Side-chain variants of an antibody Fv against a yeast Arf-GAP domain

A largely helical surface that mixes small hydrophobic side chains with lysines, glutamates and a glutamine poses a double problem: a binder must cover the nonpolar atoms while compensating the polar groups it screens from water. The site considered here lies on the Arf-GAP domain of Saccharomyces cerevisiae ADP-ribosylation factor GTPase-activating protein effector protein 2. All structures and binding effects below are computed, not measured.

Target sequence: KKALSALLRDPGNSHCADCKAQLHPRWASWSLGVFICIKCAGIHRSLGTHISKVKSVDLDTWKEEHLVKLIQFKNNLRANSYYEATLADELKQRKITDTSSLQNFIKNKYEYKKWIGDLSSIE

Starting Fv: VH: EVQLVESGGGLVQPGGSLRLSCAASGFDFDIFDMNWVRQAPGKGLEWVGQIRDKLLNYTTHYAESVKGRFTISRDDSKNSLYLQMNSLKTEDTAVYYCARGYTFGGIKIDYWGQGTTVTVSS VL: DIVMTQTPLSLSVTPGQPASISCKSSQSLLNEYDIDELNWVLQKPGQSPQRLIYEGDERSSGVPDRFSGSGSGTDFTLKISRVEAEDVGVYYCMQGLEGGTFGQGTKLEIK

Here is the predicted structure of the unmutated complex.
């Protein structure tokens, strides 16, 4: 509870990890360790719980174990230095508003791990 | 359910060595920090040390009383934590607990194993 | 080094009555997030330790609400609102800010 509040105050969590909109996301994939908006959370659910397990910051009950990966990454920028390590730099901050494009992006990112790096790539 | 099972305890002479193991199950071992905590007979709890997860490069920290003599390691592929104890002293006699945790501004320990007994005696 | 001092070291309580245990640290336990790195751990007779409270006042999952933690910085208190027979054991406070350090323990007994 206190840790979740502290993480959400981190400036690196001001943008959704996936669509990159500056909306101060109120959902998370606790299995992947990222904060995401409600739209991206819906897309994460469509991937199945073997890929991503999501919770609402506001509506769901959080256990300590749900915070561990979020804590280890600290913020979305650090998480994306891992998940989007090989993504072209001009695309890393580009907002994605088209739903079909966003679905494909999220699937490529987490199911196919298209841009994933080494854990040493995290700053 | 979370399980931590320690093994490898026994009787050893002063100056000897012993290696403890802890088998973990029921959780994603590789994302947690792991700790050893000991308790001498009739005494309180004493933190021995910690090993961080892979994301933190398996960095280790030790209590001053064991620095240079004890080494913590882990094998994430086997869900196992280890404690190598060298140059053992009679004051190292204790029950040794494997403990799961994480670090956020400081060390937190949320689950404890059953313990394994080490006796250092001539 | 952070020194953890518990009082009392022994406590005898009539069932149904409250109990209170004090823990004082030699240094502030507030971390960089303004969260206290103070934990309360219970070791029942013949059992492994189990955590009751973390971050000064957060109850661990499955811990009854008759247990509460309070305090900040250097002074902390564990309260049991109505002691039950199952609460017998040794209570430790632990700082997690710089390595780990436990207090000496407080033995709780039933009168």
């Amino acid at each position: 509870k206190k840790a979740l509040s502290a993480l959400l105050r981190d400036p690196g969590n001001s943008h959704c990890a996936d669509c990159k909109a500056q909306l101060h996301p109120r959902w998370a994939s606790w299995s992947l360790g990222v904060f995401i908006c409600i739209k991206c959370a819906g897309i994460h659910r469509s991937l199945g719980t073997h890929i991503s397990k999501v919770k609402s910051v506001d509506l769901d009950t959080w256990k300590e174990e749900h915070l561990v990966k979020l804590i280890q990454f600290k913020n979305n920028l650090r998480a994306n230095s891992y998940y989007e390590a090989t993504l072209a730099d001009e695309l890393k901050q580009r907002k994605i508003t088209d739903t079909s494009s966003l679905q494909n992006f999220i699937k490529n990112k987490y199911e196919y791990k298209k841009w994933i790096g080494d854990l040493s790539s995290i700053e | 359910e979370v399980q931590l099972v320690e093994s490898g305890g026994g009787l050893v002479q002063p100056g000897g060595s012993l290696r403890l193991s802890c088998a973990a199950s029921g959780f994603d071992f590789d994302i947690f920090d792991m700790n050893w905590v000991r308790q001498a007979p009739g005494k309180g709890l004493e933190w021995v040390g910690q090993i961080r997860d892979k994301l933190l490069n398996y960095t280790t920290h030790y209590a001053e009383s064991v620095k240079g003599r004890f080494t913590i390691s882990r094998d994430d592929s086997k869900n196992s934590l280890y404690l190598q104890m060298n140059s053992l002293k009679t004051e190292d006699t204790a029950v040794y607990y494997c403990a799961r945790g994480y670090t956020f501004g400081g060390i937190k320990i949320d689950y404890w194993g059953q313990g394994t007994t080490v006796t250092v005696s001539s | 080094d952070i020194v953890m001092t518990q009082t009392p070291l022994s406590l005898s309580v009539t069932p149904g009555q409250p109990a209170s245990i004090s823990c004082k640290s030699s240094q502030s336990l507030l971390n960089e997030y303004d969260i206290d790195e103070l934990n309360w751990v219970l070791q029942k007779p013949g059992q492994s330790p189990q955590r009751l409270i973390y971050e000064g006042d957060e109850r661990s999952s499955g811990v009854p609400d008759r247990f509460s933690g309070s305090g900040s910085g250097t002074d902390f208190t564990l309260k049991i609102s109505r002691v039950e027979a199952e609460d017998v054991g040794v209570y430790y406070c632990m700082q997690g800010l710089e390595g780990g350090t436990f207090g000496q323990g407080t033995k709780l007994e039933i009168k």

HC and LC mark the antibody's heavy and light chains, and residues without a prefix belong to the target. Numbering is sequential along each chain. Each variant is built on and compared with the working design, the best so far, beginning with the starting Fv.

Variant 1. For binding to the target, HC F32Y with HC L56D is predicted to be beneficial. The ring at HC 32, in CDR-H1, still rests on V68, while HC D56 in CDR-H2 grazes Q72, K74 and R78, where leucine has no stable partner. HC I31 gains contact with K69, and HC D33 a hydrogen bond to Q72. An acid plausibly suits this basic edge, but neither change is isolated. Both enter the working design.

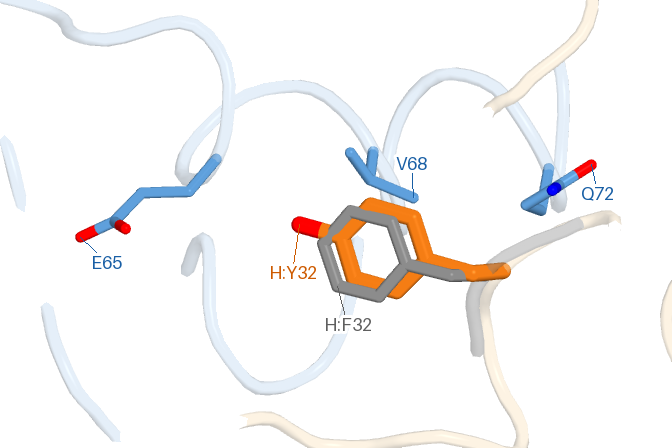
HC F32Y near E65, V68 and Q72, with the old side chain gray, the new one orange and target residues blue. Each close-up shows one of several predicted models, with close polar atoms joined by dashes; only those that persist from model to model count as bonds in the text.

Variant 2. Due to HC D33L, HC D110N and LC E55Y, the modelled interaction is severely undermined. HC L33 cannot keep the side-chain hydrogen bond to Q72. The other changes look locally helpful: HC N110 replaces a like-charge approach to E64 with a hydrogen bond, and LC Y55 lies against K2 and A3. The contacts do not explain so large a loss.

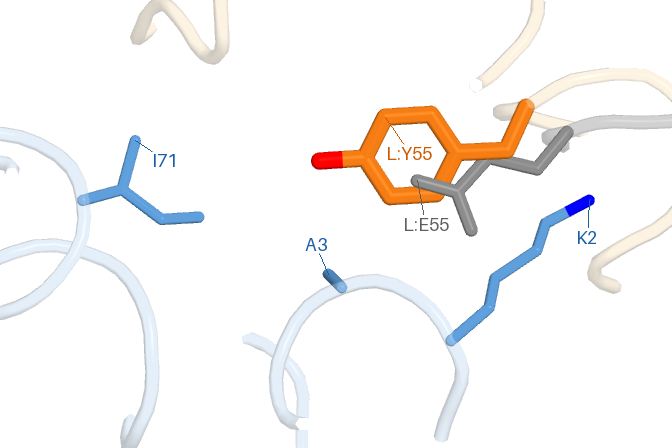
LC E55Y with K2, A3 and I71.

Variant 3. HC D33S with HC T103H likely leaves predicted complex formation about unchanged. Serine gives up the bond to Q72, and histidine in CDR-H3 only brushes I71, as threonine does. The HC D33 bond appears dispensable, although a new one from HC N57 to E123 may compensate.

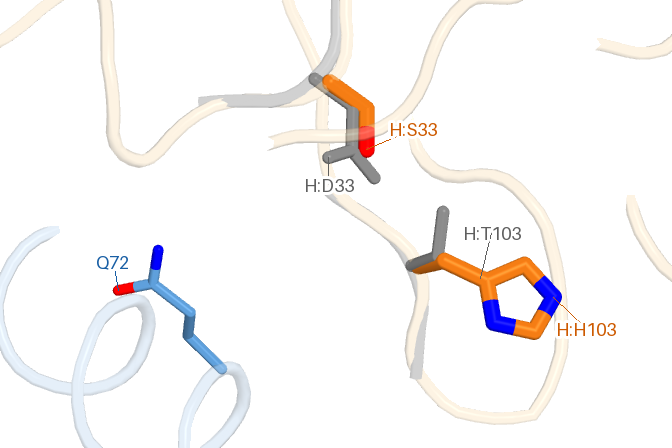
HC D33S and HC T103H with Q72.

Variant 4. For binding, the combination of HC F104W, HC D110G and LC D57E is predicted to be detrimental. HC F104 in CDR-H3 covers A3, A6, L7 and I71; tryptophan misses L7, perhaps because its larger ring seats poorly. Glycine removes the charge beside E64, but LC E57 loses the salt bridge to K2.

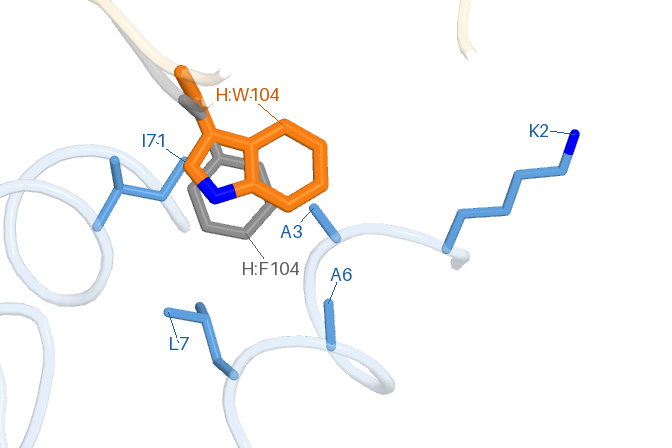
HC F104W with A3, A6, L7 and I71.

Variant 5. With HC Y32V, HC F104M and LC Y54F, the computed interaction is weakened. Valine no longer reaches V68, methionine loses A6, and LC F54 stays against E64. Removing two aromatic rings plausibly leaves nonpolar surface less well covered.

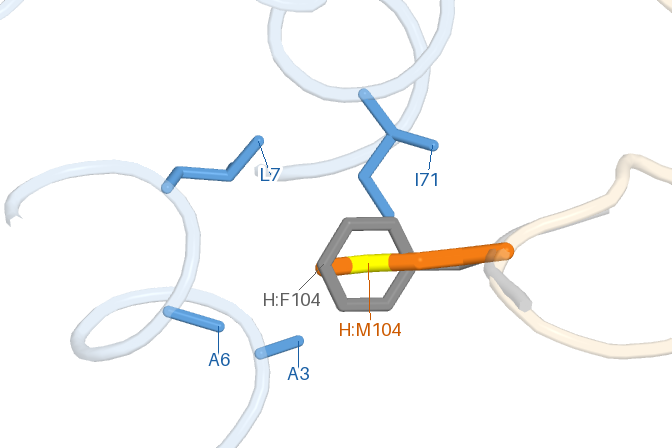
HC F104M with A3, A6, L7 and I71.

Variant 6. HC D33N, LC Y54N and LC E58Y are expected to strongly disfavor complex formation. The original residues engage Q72, E64 and K2, respectively, so three parts of the interface are altered at once. The variant cannot be placed reliably on the target, leaving its contacts unknown.

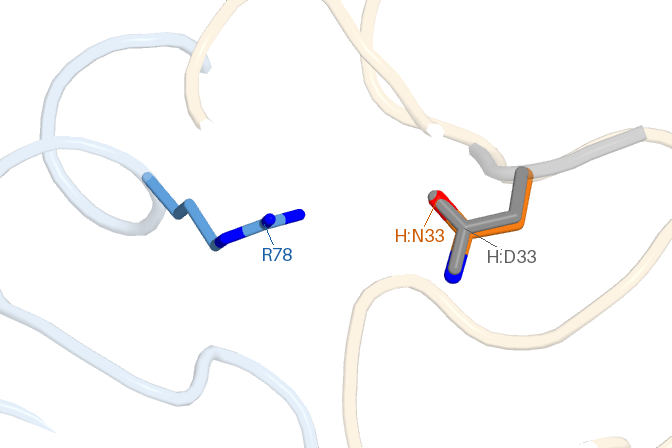
HC D33N with R78, the previous binder superimposed on the new pose.

Variant 7. For binding, HC L55I, HC F104Y and LC D57E together are predicted to be neutral. Isoleucine keeps leucine's contacts with Q72, F73, L119 and I122. Tyrosine covers the same patch as phenylalanine and hydrogen-bonds to the L7 backbone, while LC E57 here retains the K2 salt bridge. Each change largely conserves the local chemistry, and none is carried forward.

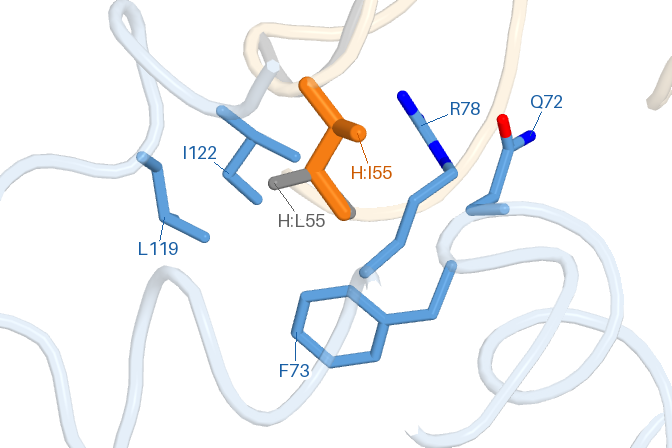
HC L55I with Q72, F73, L119 and I122.

Variant 8. Due to HC L55S, HC Y102V and HC F104Y, the predicted interaction is greatly undermined. Serine retains only Q72. HC Y102 in CDR-H3 hydrogen-bonds to E64 and lies across E64, V68 and I71, whereas valine reaches V68 alone. Since HC Y104 keeps its packing and is tolerated in variant 7, the two smaller side chains are the likelier cause.

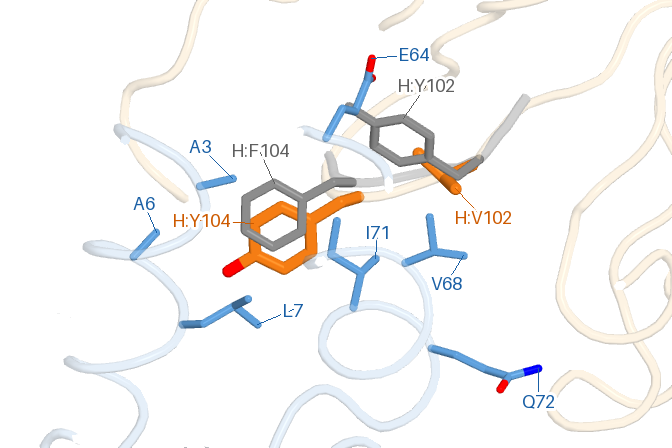
HC F104Y and HC Y102V with A3, A6, L7, E64, V68 and I71.

Variant 9. HC D56L with LC E98S likely has little effect on modelled complex formation. Leucine loses the glancing contacts with K74 and R78, and LC 98 has no lasting target contact in either form. This reversal suggests that HC Y32 matters more than HC D56 in variant 1.

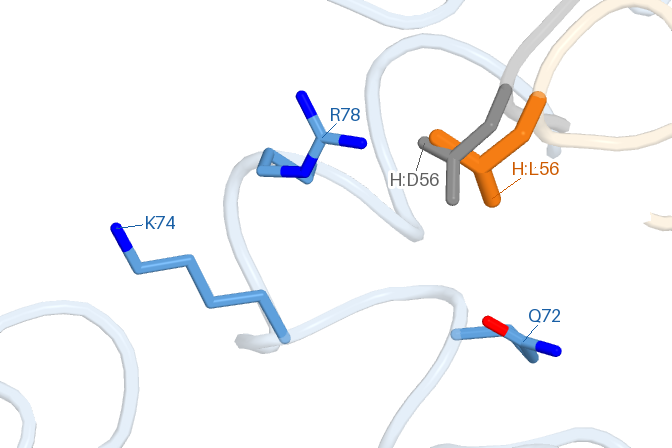
HC D56L with Q72, K74 and R78.

Variant 10. For binding, the set HC K54L, HC Y102N and LC E58W is predicted to be highly detrimental. It replaces residues that touch L119, the surface from E64 to I71, and K2. No dependable pose emerges, so losing the HC Y102 ring is only a suspected cause, consistent with variant 8.

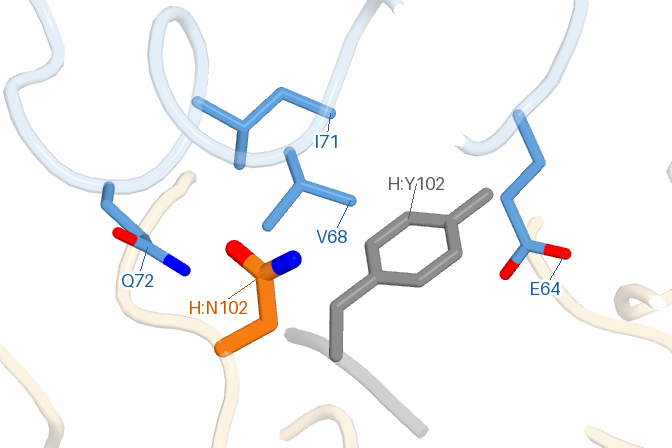
HC Y102N with E64, V68, I71 and Q72.

Variant 11. Through HC Y32F, HC L55Y and HC I107Y, the modelled interaction is undermined. HC F32 still meets V68, HC Y55 keeps leucine's contacts and adds a hydrogen bond to K69, and HC Y107 finds no stable partner. However, HC I31 loses K69, and both it and HC D33 lose their bonds to Q72, suggesting a less well seated CDR-H1.

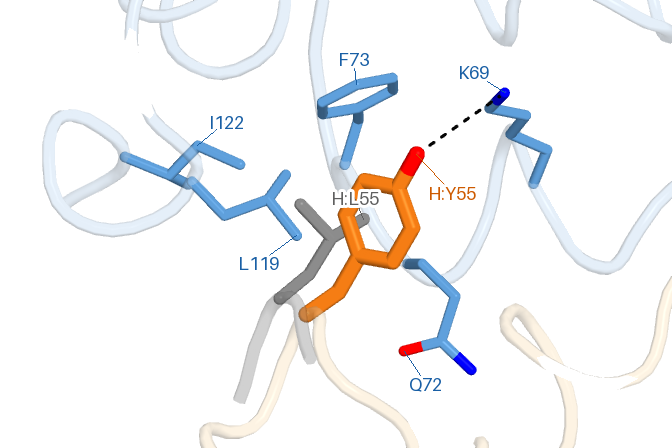
HC L55Y with K69, Q72, F73, L119 and I122.

Variant 12. HC I31A, HC D33K and LC Y33W are expected to leave complex formation essentially unaffected. Alanine only skims V68, K69 and Q72, lysine drops the Q72 bond, and tryptophan takes tyrosine's place on A6. New salt bridges from HC D28 to K69 and HC K54 to D118 may offset the losses.

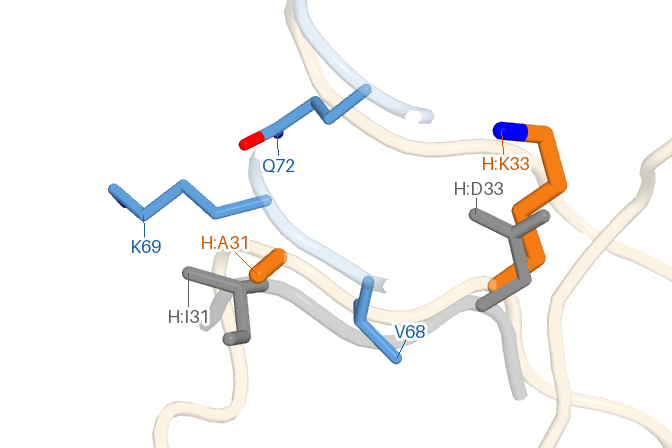
HC I31A and HC D33K with V68, K69 and Q72.

Variant 13. For binding, HC Y32S, HC L55I and LC Y54N are predicted to be strongly detrimental. Serine trades packing on V68 for a hydrogen bond to Q72, and asparagine bonds to E64 instead of lying against it. The Fv shifts, placing HC I55 against K74, R78 and I122. Small polar groups apparently cannot position it as the two rings do.

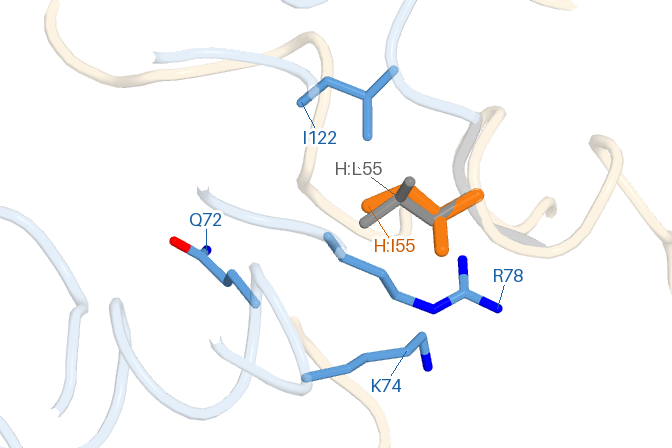
HC L55I with Q72, K74, R78 and I122, the previous binder superimposed on the new pose.

Variant 14. Due to HC L55V, HC N57G and LC I35Y, the computed interaction is slightly reinforced. Valine loses F73 but keeps Q72, L119 and I122, and HC 57 has no steady partner before or after. LC Y35 meets K2 as isoleucine does, and LC E55 gains packing there. The contacts offer no clear explanation for the small gain. All three changes enter the working design.

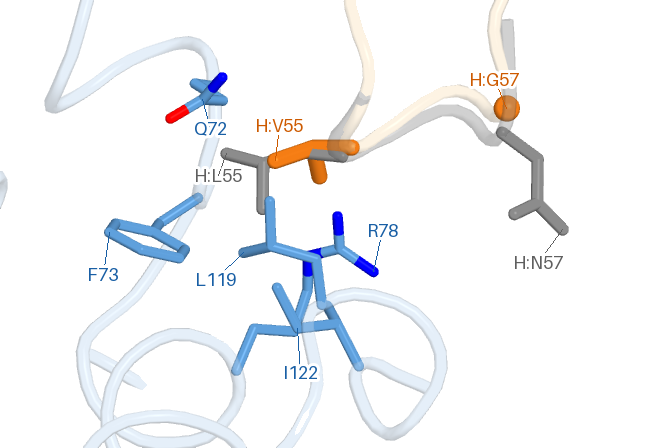
HC L55V and HC N57G with Q72, F73, L119 and I122.

Variant 15. HC D53S, LC Y33F and LC E58D likely leave predicted complex formation much as it is. Serine preserves the hydrogen bond to Q72, and phenylalanine the contact with A6. LC D58 turns a marginal contact into a salt bridge with K2, perhaps balanced by HC V55 losing Q72 and I122.

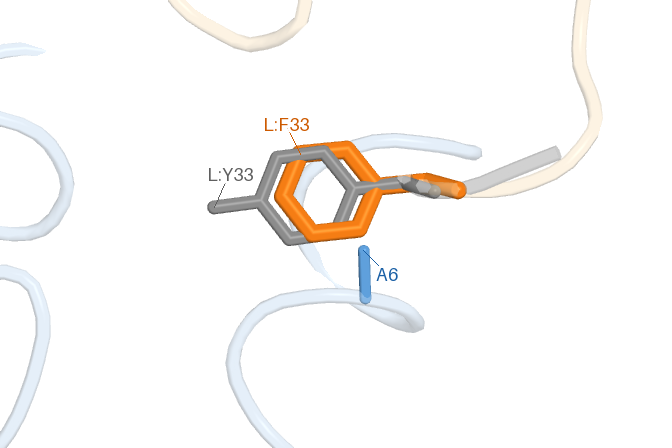
LC Y33F with A6.

Variant 16. For binding, the combination of HC D53S, HC V55F and LC Y35I is predicted to be beneficial. Phenylalanine gives up I122 but spans K69, Q72, F73 and L119, a surface that may suit a broad nonpolar ring. HC S53 keeps its bond to Q72, and HC I31 and HC D33 regain theirs. LC I35 stays on K2, which gains a salt bridge from LC E58. The three changes pass together into the working design.

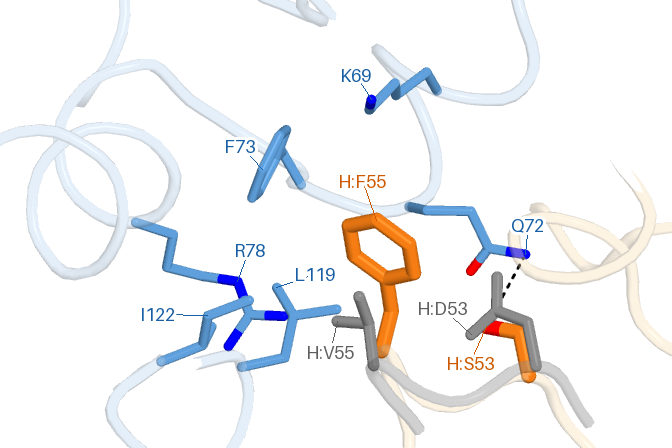
HC V55F and HC D53S with K69, Q72, F73 and L119.

Variant 17. Owing to HC F55H and LC E55Y, the predicted interaction is sharply weakened. Histidine touches the same four residues as phenylalanine but is more polar. LC Y55 keeps the backbone hydrogen bond to K2 yet removes a negative charge near it, and the LC E58 salt bridge disappears. Either change could be responsible, although LC E55Y also appears in variant 2.

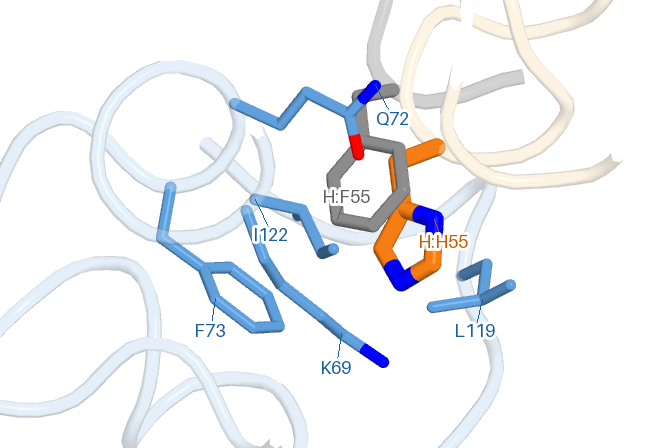
HC F55H with K69, Q72, F73 and L119.

Variant 18. HC Y32F with HC S53D is expected to strongly disfavor complex formation. Both positions keep their partners, V68 and Q72, but the neighboring HC I31 and HC D33 lose the same contacts as in variant 11. The shared removal of the HC Y32 hydroxyl suggests that it supports the loop indirectly, though the restored charge at HC 53 may also contribute.

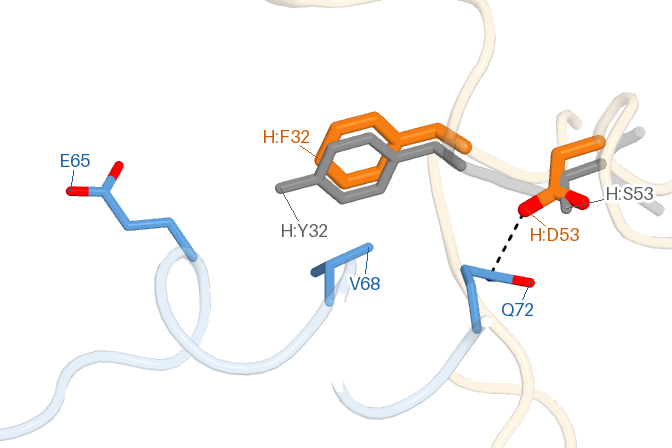
HC Y32F and HC S53D with E65, V68 and Q72.

Variant 19. For binding, HC T103M, LC I35D and LC D57E are predicted to be highly detrimental. Methionine remains at the fringe of I71, and both acids form salt bridges with K2. However, isoleucine's packing on K2 is gone, as is that of LC Y54 on E64. Another carboxylate in an already acidic cluster may cost more than its salt bridge returns.

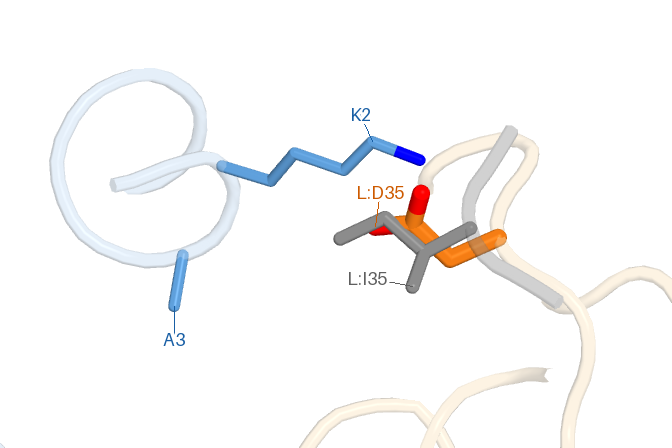
LC I35D with K2 and A3.

The best design overall is variant 16, predicted to bind far better than the starting Fv and modelled with a confident interface. It carries HC F32Y, HC D53S, HC L55F, HC L56D and HC N57G, with the original light chain.

Final Fv: VH: EVQLVESGGGLVQPGGSLRLSCAASGFDFDIYDMNWVRQAPGKGLEWVGQIRSKFDGYTTHYAESVKGRFTISRDDSKNSLYLQMNSLKTEDTAVYYCARGYTFGGIKIDYWGQGTTVTVSS VL: DIVMTQTPLSLSVTPGQPASISCKSSQSLLNEYDIDELNWVLQKPGQSPQRLIYEGDERSSGVPDRFSGSGSGTDFTLKISRVEAEDVGVYYCMQGLEGGTFGQGTKLEIK

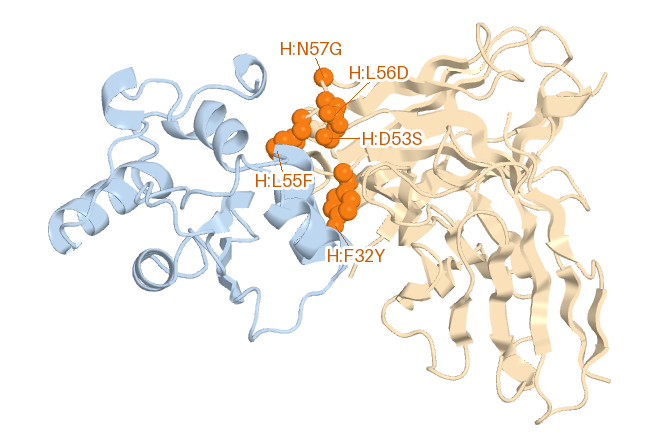
The whole final complex, with the target pale blue, the binder pale orange and side chains that differ from the start as orange spheres.

The predictions favor a core of heavy-chain aromatic rings, although every positional preference is inferred from combined changes. HC Y32 covers V68, and HC Y102 spans V68 and I71 while bonding to E64. At HC 104, phenylalanine, or possibly tyrosine, fits the patch of A3, A6, L7 and I71. HC 55 favors a nonpolar side chain, with phenylalanine reaching F73 and L119 in the best design. Around this core, Q72 takes hydrogen bonds from CDR-H1 and a small polar residue at HC 53. E64 pairs with LC R51 and rests against LC Y54, both framework residues, while K2 is best met by nonpolar packing from LC 35 and acids at LC 55, LC 57 and LC 58. The predictions argue against shrinking the rings at HC 32, HC 102 or LC 54, removing the HC Y32 hydroxyl, placing polar groups at HC 55, putting tyrosine at LC 55, or trading the packing at LC 35 for more negative charge.